# Shaping a minibinder against a tail assembly chaperone

A methionine, flexible and nonpolar, sits between an aspartate and a lysine in the target, a tail assembly chaperone from Hyphomicrobiales. The wider site shares this character, mixing hydrophobic helical residues with charged ones.

Target sequence: MSVVKLSSLRADLKREAEGDWIAFPDWPGVEFHVSSLHLPEYQAARDDLLTRIARQAKAPAPKAGEEPPKKLDMKVELGKLYAKHLLHDWRGLDVPYSPETAMEIMSDPEYRNVVAAVEWCAGRMSEIDIQFAEGEVKNSGKPSAAA

Starting binder, 94 residues: GLSDEEFVELFREFYRLYKKYKHNRRFRRFLRSLSLSDQFLIELFVVYMEDVPDDEEEIRRAIRRFVDDYREDLDEYERVLRKALDFLEELLNQ

Modelled complex:
Amino acid sequence: MSVVKLSSLRADLKREAEGDWIAFPDWPGVEFHVSSLHLPEYQAARDDLLTRIARQAKAPAPKAGEEPPKKLDMKVELGKLYAKHLLHDWRGLDVPYSPETAMEIMSDPEYRNVVAAVEWCAGRMSEIDIQFAEGEVKNSGKPSAAA
Amino acid sequence: GLSDEEFVELFREFYRLYKKYKHNRRFRRFLRSLSLSDQFLIELFVVYMEDVPDDEEEIRRAIRRFVDDYREDLDEYERVLRKALDFLEELLNQ
């Protein structure tokens, strides 16, 4: 009878922070070097973006004849967050990675599929491989005393 | 299409259940399973509502303003909120 190894349930915090190569299965040969969506600096930047959107959403209505303020494009802003905080390299594409190129691509609506691929890869960084051990229950066979 | 008042009721019902289940592990997993744009639509509404008093008239008034301000996004909101409400109704009925 197999039991789950407790040690296999640990997150790899160093890998999540430093990033690793994740293959994107829909595009053979394409890999992204990404940090996890749990990265604290990413989450702080995402929270700041939501606060900025909330300030814009609560702004007073424009006066008659006044053009409304330009709304933030959430997809563009998320792509910028990913380019800045999560995406560190790529391979298998015909344009070499640089932080400047990644920012340009990830903030371009025509490249929304790249943004989605990077997000998918970053989501895989927090996954764990559960491991099993052969053997009996680790406790003795004796009932424990009530506390 | 829904009328403005039908949208107000849709948002109000979502917000009522959201407040109840916002810390629930299964609901948080459901939210993370949505596309990024769908997550941001929900989060925009929730953040918009965060300083509204827990009073039915205040909540409805705030939602009416939201419906007016985000009219261009209401078709997307209908799709996302119905998906979320389907999930939340299953949690409610446990």

Every structure and every verdict on binding here comes from computation, not from experiment. Each design changes the binder and is compared with the reference, the best design so far.

## Phe40Leu and Asp51Tyr

Predicted affinity decreases when Phe40Leu and Asp51Tyr enter the starting binder. One removes an aromatic ring from helix 3, and the other removes a loop's negative charge. Neither this design nor the start is placed reliably on the target, so contacts cannot explain the loss.

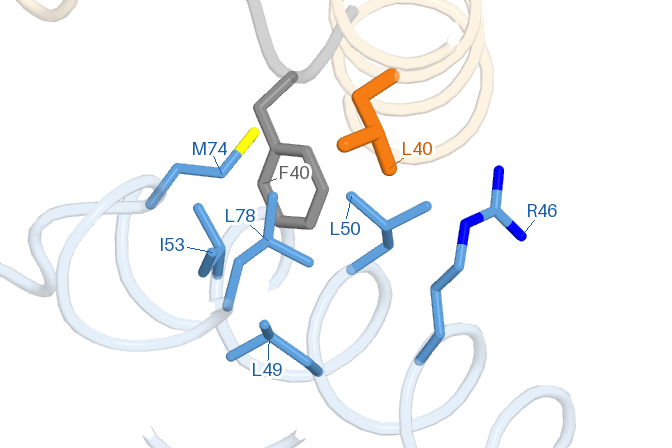
Phe40Leu, with the old side chain gray, the new one orange and target residues, including Leu50, Ile53 and Met74, blue. Each close-up shows one of several predicted models, with close polar atoms joined by dashes; a bond that most other predictions lack is treated as absent in the text.

## Leu36Lys, Ser37Gln and Phe40Gly

Together, Leu36Lys, Ser37Gln and Phe40Gly decrease predicted affinity. Helix 3 loses two hydrophobic side chains, and glycine tends to destabilize helices. Either could matter, but the binding geometry remains uncertain.

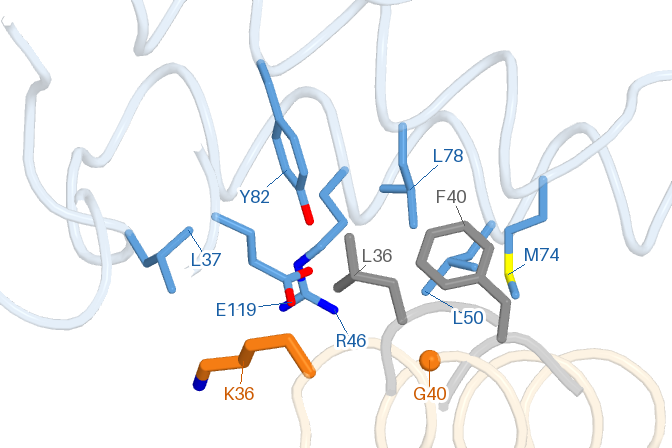
Phe40Gly and Leu36Lys, with target residues including Leu37, Leu50, Tyr82 and Glu119.

## Glu50Met

Glu50Met leaves predicted affinity about the same. Exchanging an acid for a nonpolar side chain on helix 3 yields no dependable placement, and the start remains the reference.

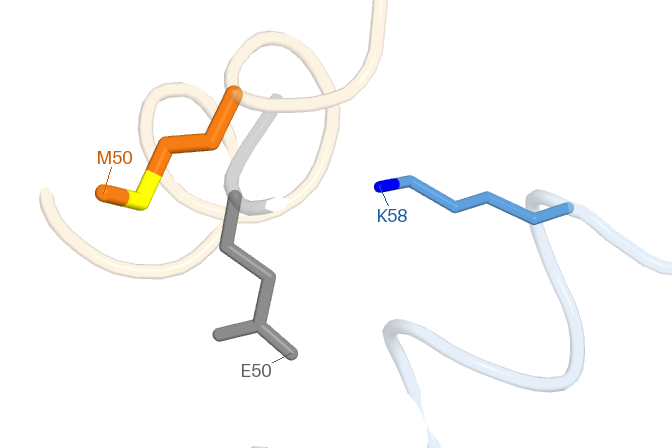
Glu50Met, shown with target Lys58.

## Phe40His and Val47Trp

With Phe40His and Val47Trp, predicted affinity decreases. Helix 3 receives a more polar ring at position 40 and much more bulk at 47. Without a trustworthy complex, the cause stays open.

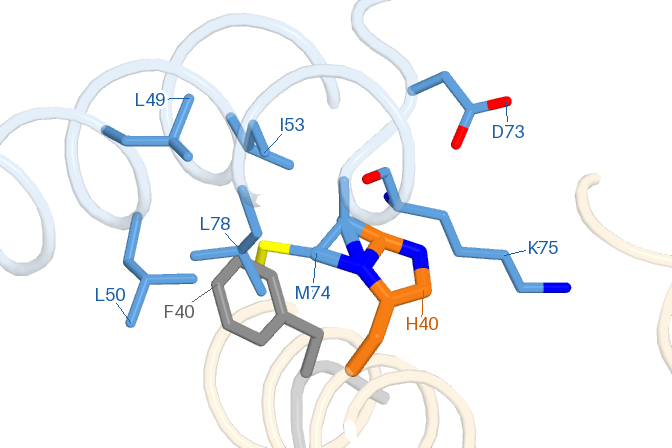
Phe40His, with target residues including Leu49, Ile53, Met74 and Leu78.

## Asp69Tyr

Asp69Tyr brings a large increase in predicted affinity. The binder now adopts a well-defined position, with Tyr69 on helix 4 resting against target Gln56, Ala57 and Lys71 and making a backbone hydrogen bond with that lysine. The broad ring probably supplies a packing surface that the short, charged aspartate cannot. This design becomes the reference.

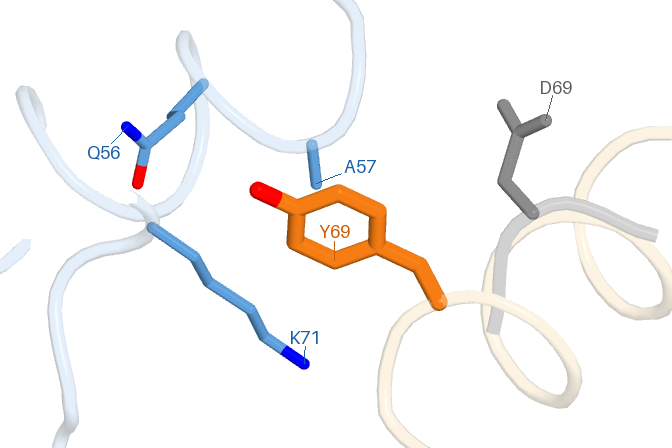
Asp69Tyr, with target Gln56, Ala57 and Lys71.

## Leu41Val and Val47Ile

The pairing of Leu41Val and Val47Ile decreases predicted affinity. Position 41 still touches target Met74, while position 47 keeps target Leu50 but loses Ala54. Binder Ser37 also loses a backbone hydrogen bond with target Glu119, although Tyr69 gains a hydrogen bond to target Gln56. Even conservative swaps may shift how a helix sits, and neither is kept.

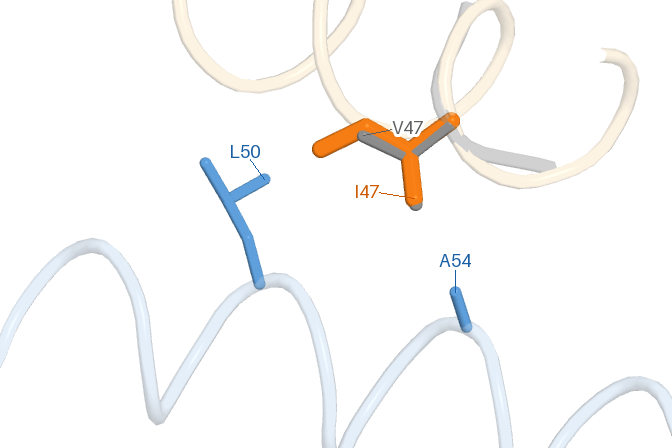
Val47Ile, with target Leu50 and Ala54.

## Glu43Asp

Predicted affinity increases with Glu43Asp. Both acids form a salt bridge with target Arg46 and lie against target Leu50. Elsewhere, Tyr69 gains a hydrogen bond to target Gln56, and binder Val47 leaves Leu50. The shorter acid may hold the charge pair while letting the binder settle differently. The change joins the reference.

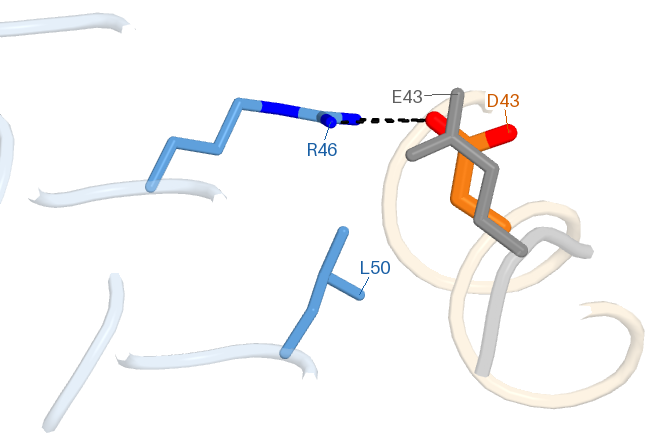
Glu43Asp, with target Arg46 and Leu50.

## Phe40Val and Asp43Trp

Combining Phe40Val with Asp43Trp sharply decreases predicted affinity. In the reference, Phe40 nestles among target Arg46, Leu49, Leu50, Ile53, Met74 and Leu78, while Asp43 pairs with Arg46. Removing both ring and charge plausibly explains why the binder loses its defined position, though their shares cannot be separated.

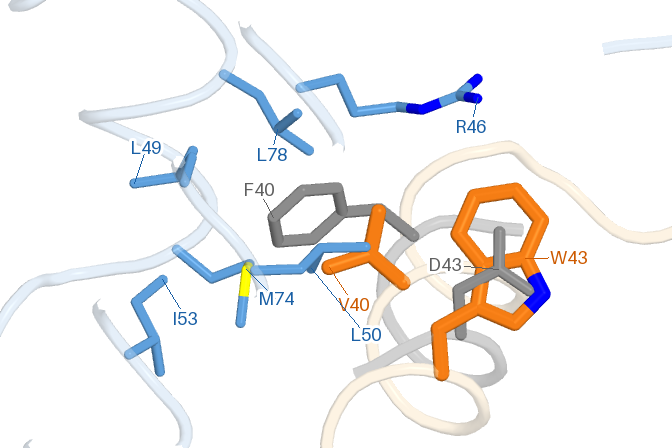
Phe40Val and Asp43Trp, with target residues including Arg46, Leu50 and Ile53.

## Phe40Val and Asp51Glu

A large decrease in predicted affinity follows Phe40Val and Asp51Glu. Valine reaches only target Met74 and Leu78, apparently too small to span the hydrophobic patch. Glu51 retains the negative charge but loses Asp51's salt bridge with target Lys58. Binder Glu50 gains a backbone hydrogen bond with that lysine, yet binder Asp43, Tyr70 and Asp73 all lose packing contacts.

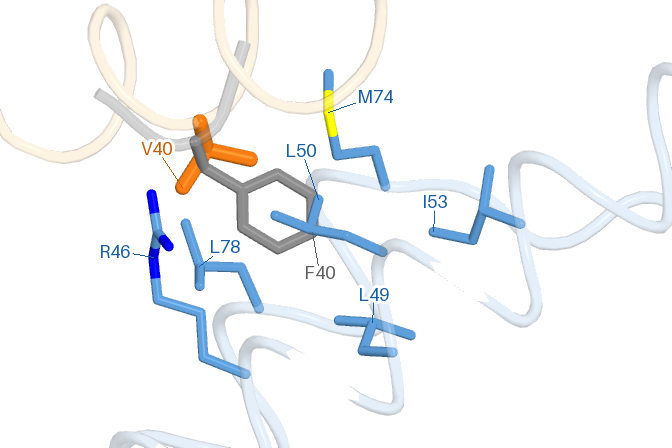
Phe40Val, with target residues including Leu50, Met74 and Leu78.

## Leu36Arg, Phe40Leu and Leu44Tyr

Predicted affinity decreases steeply with Leu36Arg, Phe40Leu and Leu44Tyr. In the reference, two leucines flank Phe40 along helix 3: Leu36 meets target Leu37, Tyr82 and Glu119, and Leu44 meets target Leu50, Ile53, Ala54 and Met74. Adding charge at one end and bulk at the other while shrinking the middle probably spoils this fit. No reliable placement remains, and the reference stands.

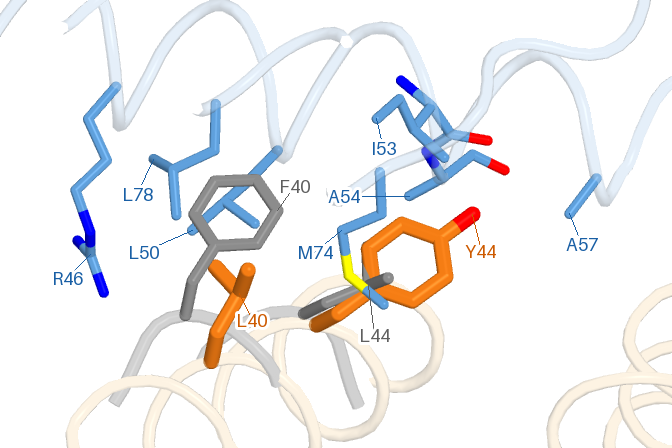
Leu44Tyr and Phe40Leu, with target residues including Leu50, Ile53, Ala54 and Met74.

## Asp73Tyr

After Asp73Tyr, predicted affinity is essentially unchanged. The binder's aspartate touches target Met74 and forms a salt bridge with target Lys75. Tyrosine instead lies against both, hydrogen bonding to their backbones and to the target's own Asp73, while binder Glu72 gains a salt bridge with target Lys71. These gains may simply offset the lost charge pair, and the reference stays as it is.

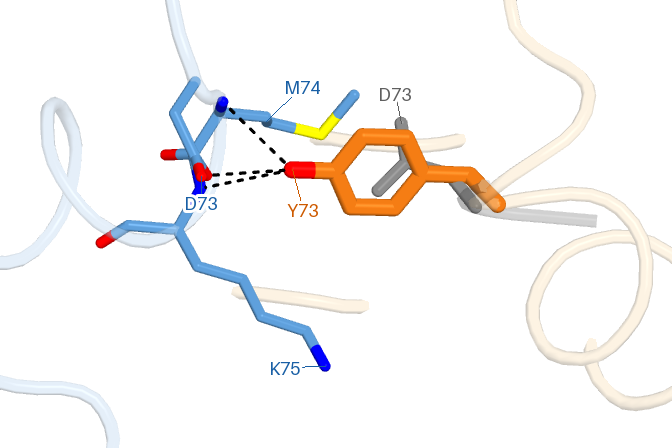
Binder Asp73Tyr, with target Asp73, Met74 and Lys75.

## Leu41Met, Arg65Gln and Asp73Tyr

Made together, Leu41Met, Arg65Gln and Asp73Tyr increase predicted affinity. Met41 only grazes target Met74 and Lys75, whereas leucine sits against Met74. Gln65 preserves arginine's hydrogen bonds to the backbone of target Ala57 and Lys58, but gives up the bond to Ala59 and the packing against Lys58. Tyr73 again engages target Asp73, Met74 and Lys75.

Binder Glu72 pairs with target Lys71 but nears the like charge of target Asp73. Binder Leu36 loses a backbone hydrogen bond, and Tyr70 leaves target Ile53. These mixed contacts do not explain the gain or single out a change. All three carry forward.

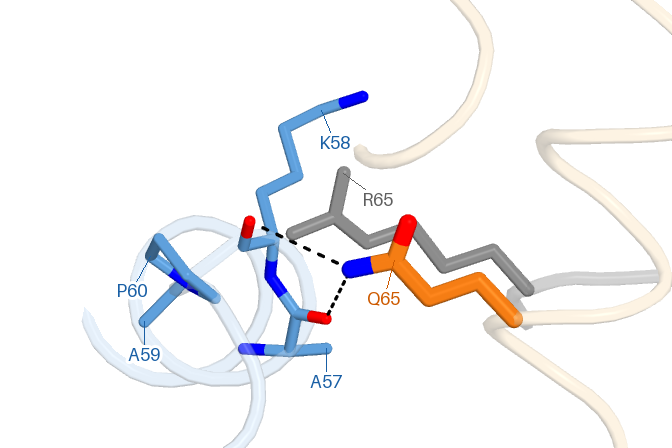
Arg65Gln, with target Ala57, Lys58, Ala59 and Pro60.

## Tyr48Met

Predicted affinity holds roughly steady with Tyr48Met. Methionine keeps tyrosine's packing against target Ala57 and Lys58 and adds Ala54, but the backbone hydrogen bond with Lys58 disappears, as do those from binder Gln65. Nonpolar contact may compensate for lost polar bonds. The reference keeps Tyr48.

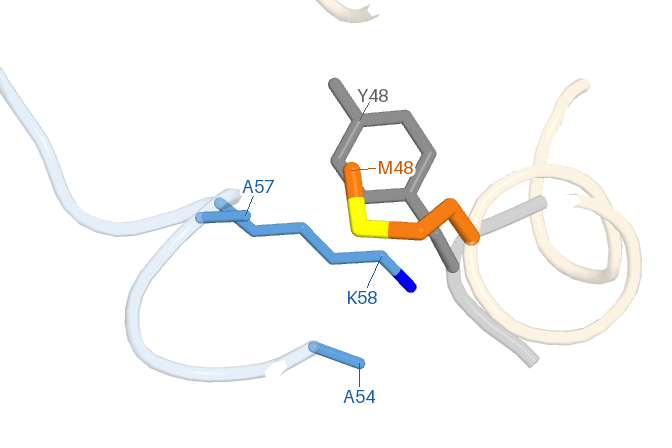
Tyr48Met, with target Ala54, Ala57 and Lys58.

## Tyr70Met and Lys83Arg

Tyr70Met with Lys83Arg increases predicted affinity, and both enter the reference. Met70 keeps tyrosine's contact with target Met74 but not Ala57, and binder Leu44 also parts from Met74. Position 83 has no persistent target contact before or after. A flexible methionine might fit more comfortably, but the contacts offer no clear explanation, and neither change is tested alone.

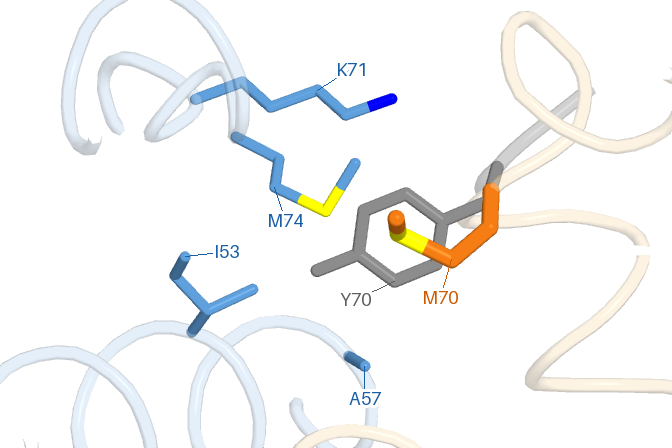
Tyr70Met, with target Ile53, Ala57, Lys71 and Met74.

## Arg12Gly and Leu85Ile

Arg12Gly and Leu85Ile make little difference to predicted affinity. These positions, on helices 1 and 5, make no lasting contact with the target in either form, which fits the outcome, although binder Ser37 loses its hydrogen bond to target Glu119. Neither change is kept.

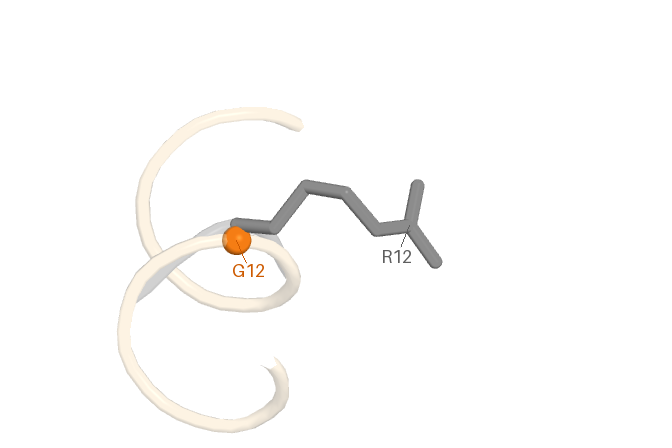
Arg12Gly, with no target residue near enough to draw.

## What this target wants from a binder

The best design carries Leu41Met, Glu43Asp, Arg65Gln, Asp69Tyr, Tyr70Met, Asp73Tyr and Lys83Arg. Its interface is confidently modelled, and its predicted affinity is far above that of the start.

Final sequence: GLSDEEFVELFREFYRLYKKYKHNRRFRRFLRSLSLSDQFMIDLFVVYMEDVPDDEEEIRRAIRQFVDYMREYLDEYERVLRRALDFLEELLNQ

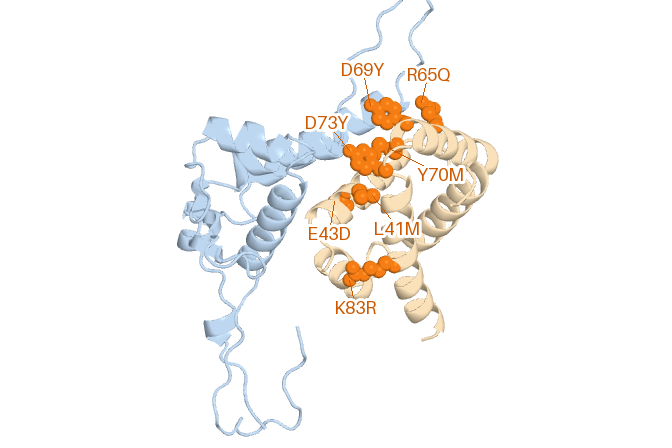
The final complex, with the target pale blue, the binder pale orange and side chains that differ from the start as orange spheres.

The predictions favor a hydrophobic stripe on binder helix 3, with Phe40 spanning the target's nonpolar patch between binder Leu36 and Leu44. They also favor tyrosine at 69, the strongest single change, against target Gln56, Ala57 and Lys71. Binder Met41, Met70 and Tyr73 gather around target Met74, though none shows a benefit on its own evidence.

Around this core, the favored design sets acids opposite the target's basic residues: Asp43 with Arg46, Asp51 with Lys58, Glu72 with Lys71 and Glu76 with Lys75. Aspartate is preferred to glutamate at 43. Binder Ser37, Tyr48 and Gln65 add hydrogen bonds.

The predictions argue against making position 40 smaller or more polar, since every design that replaces Phe40 fares worse, although always alongside other changes. With the same caveat, they discourage positive charge at 36, extra bulk at 44 or 47, and loss of the salt bridges at 43 and 51.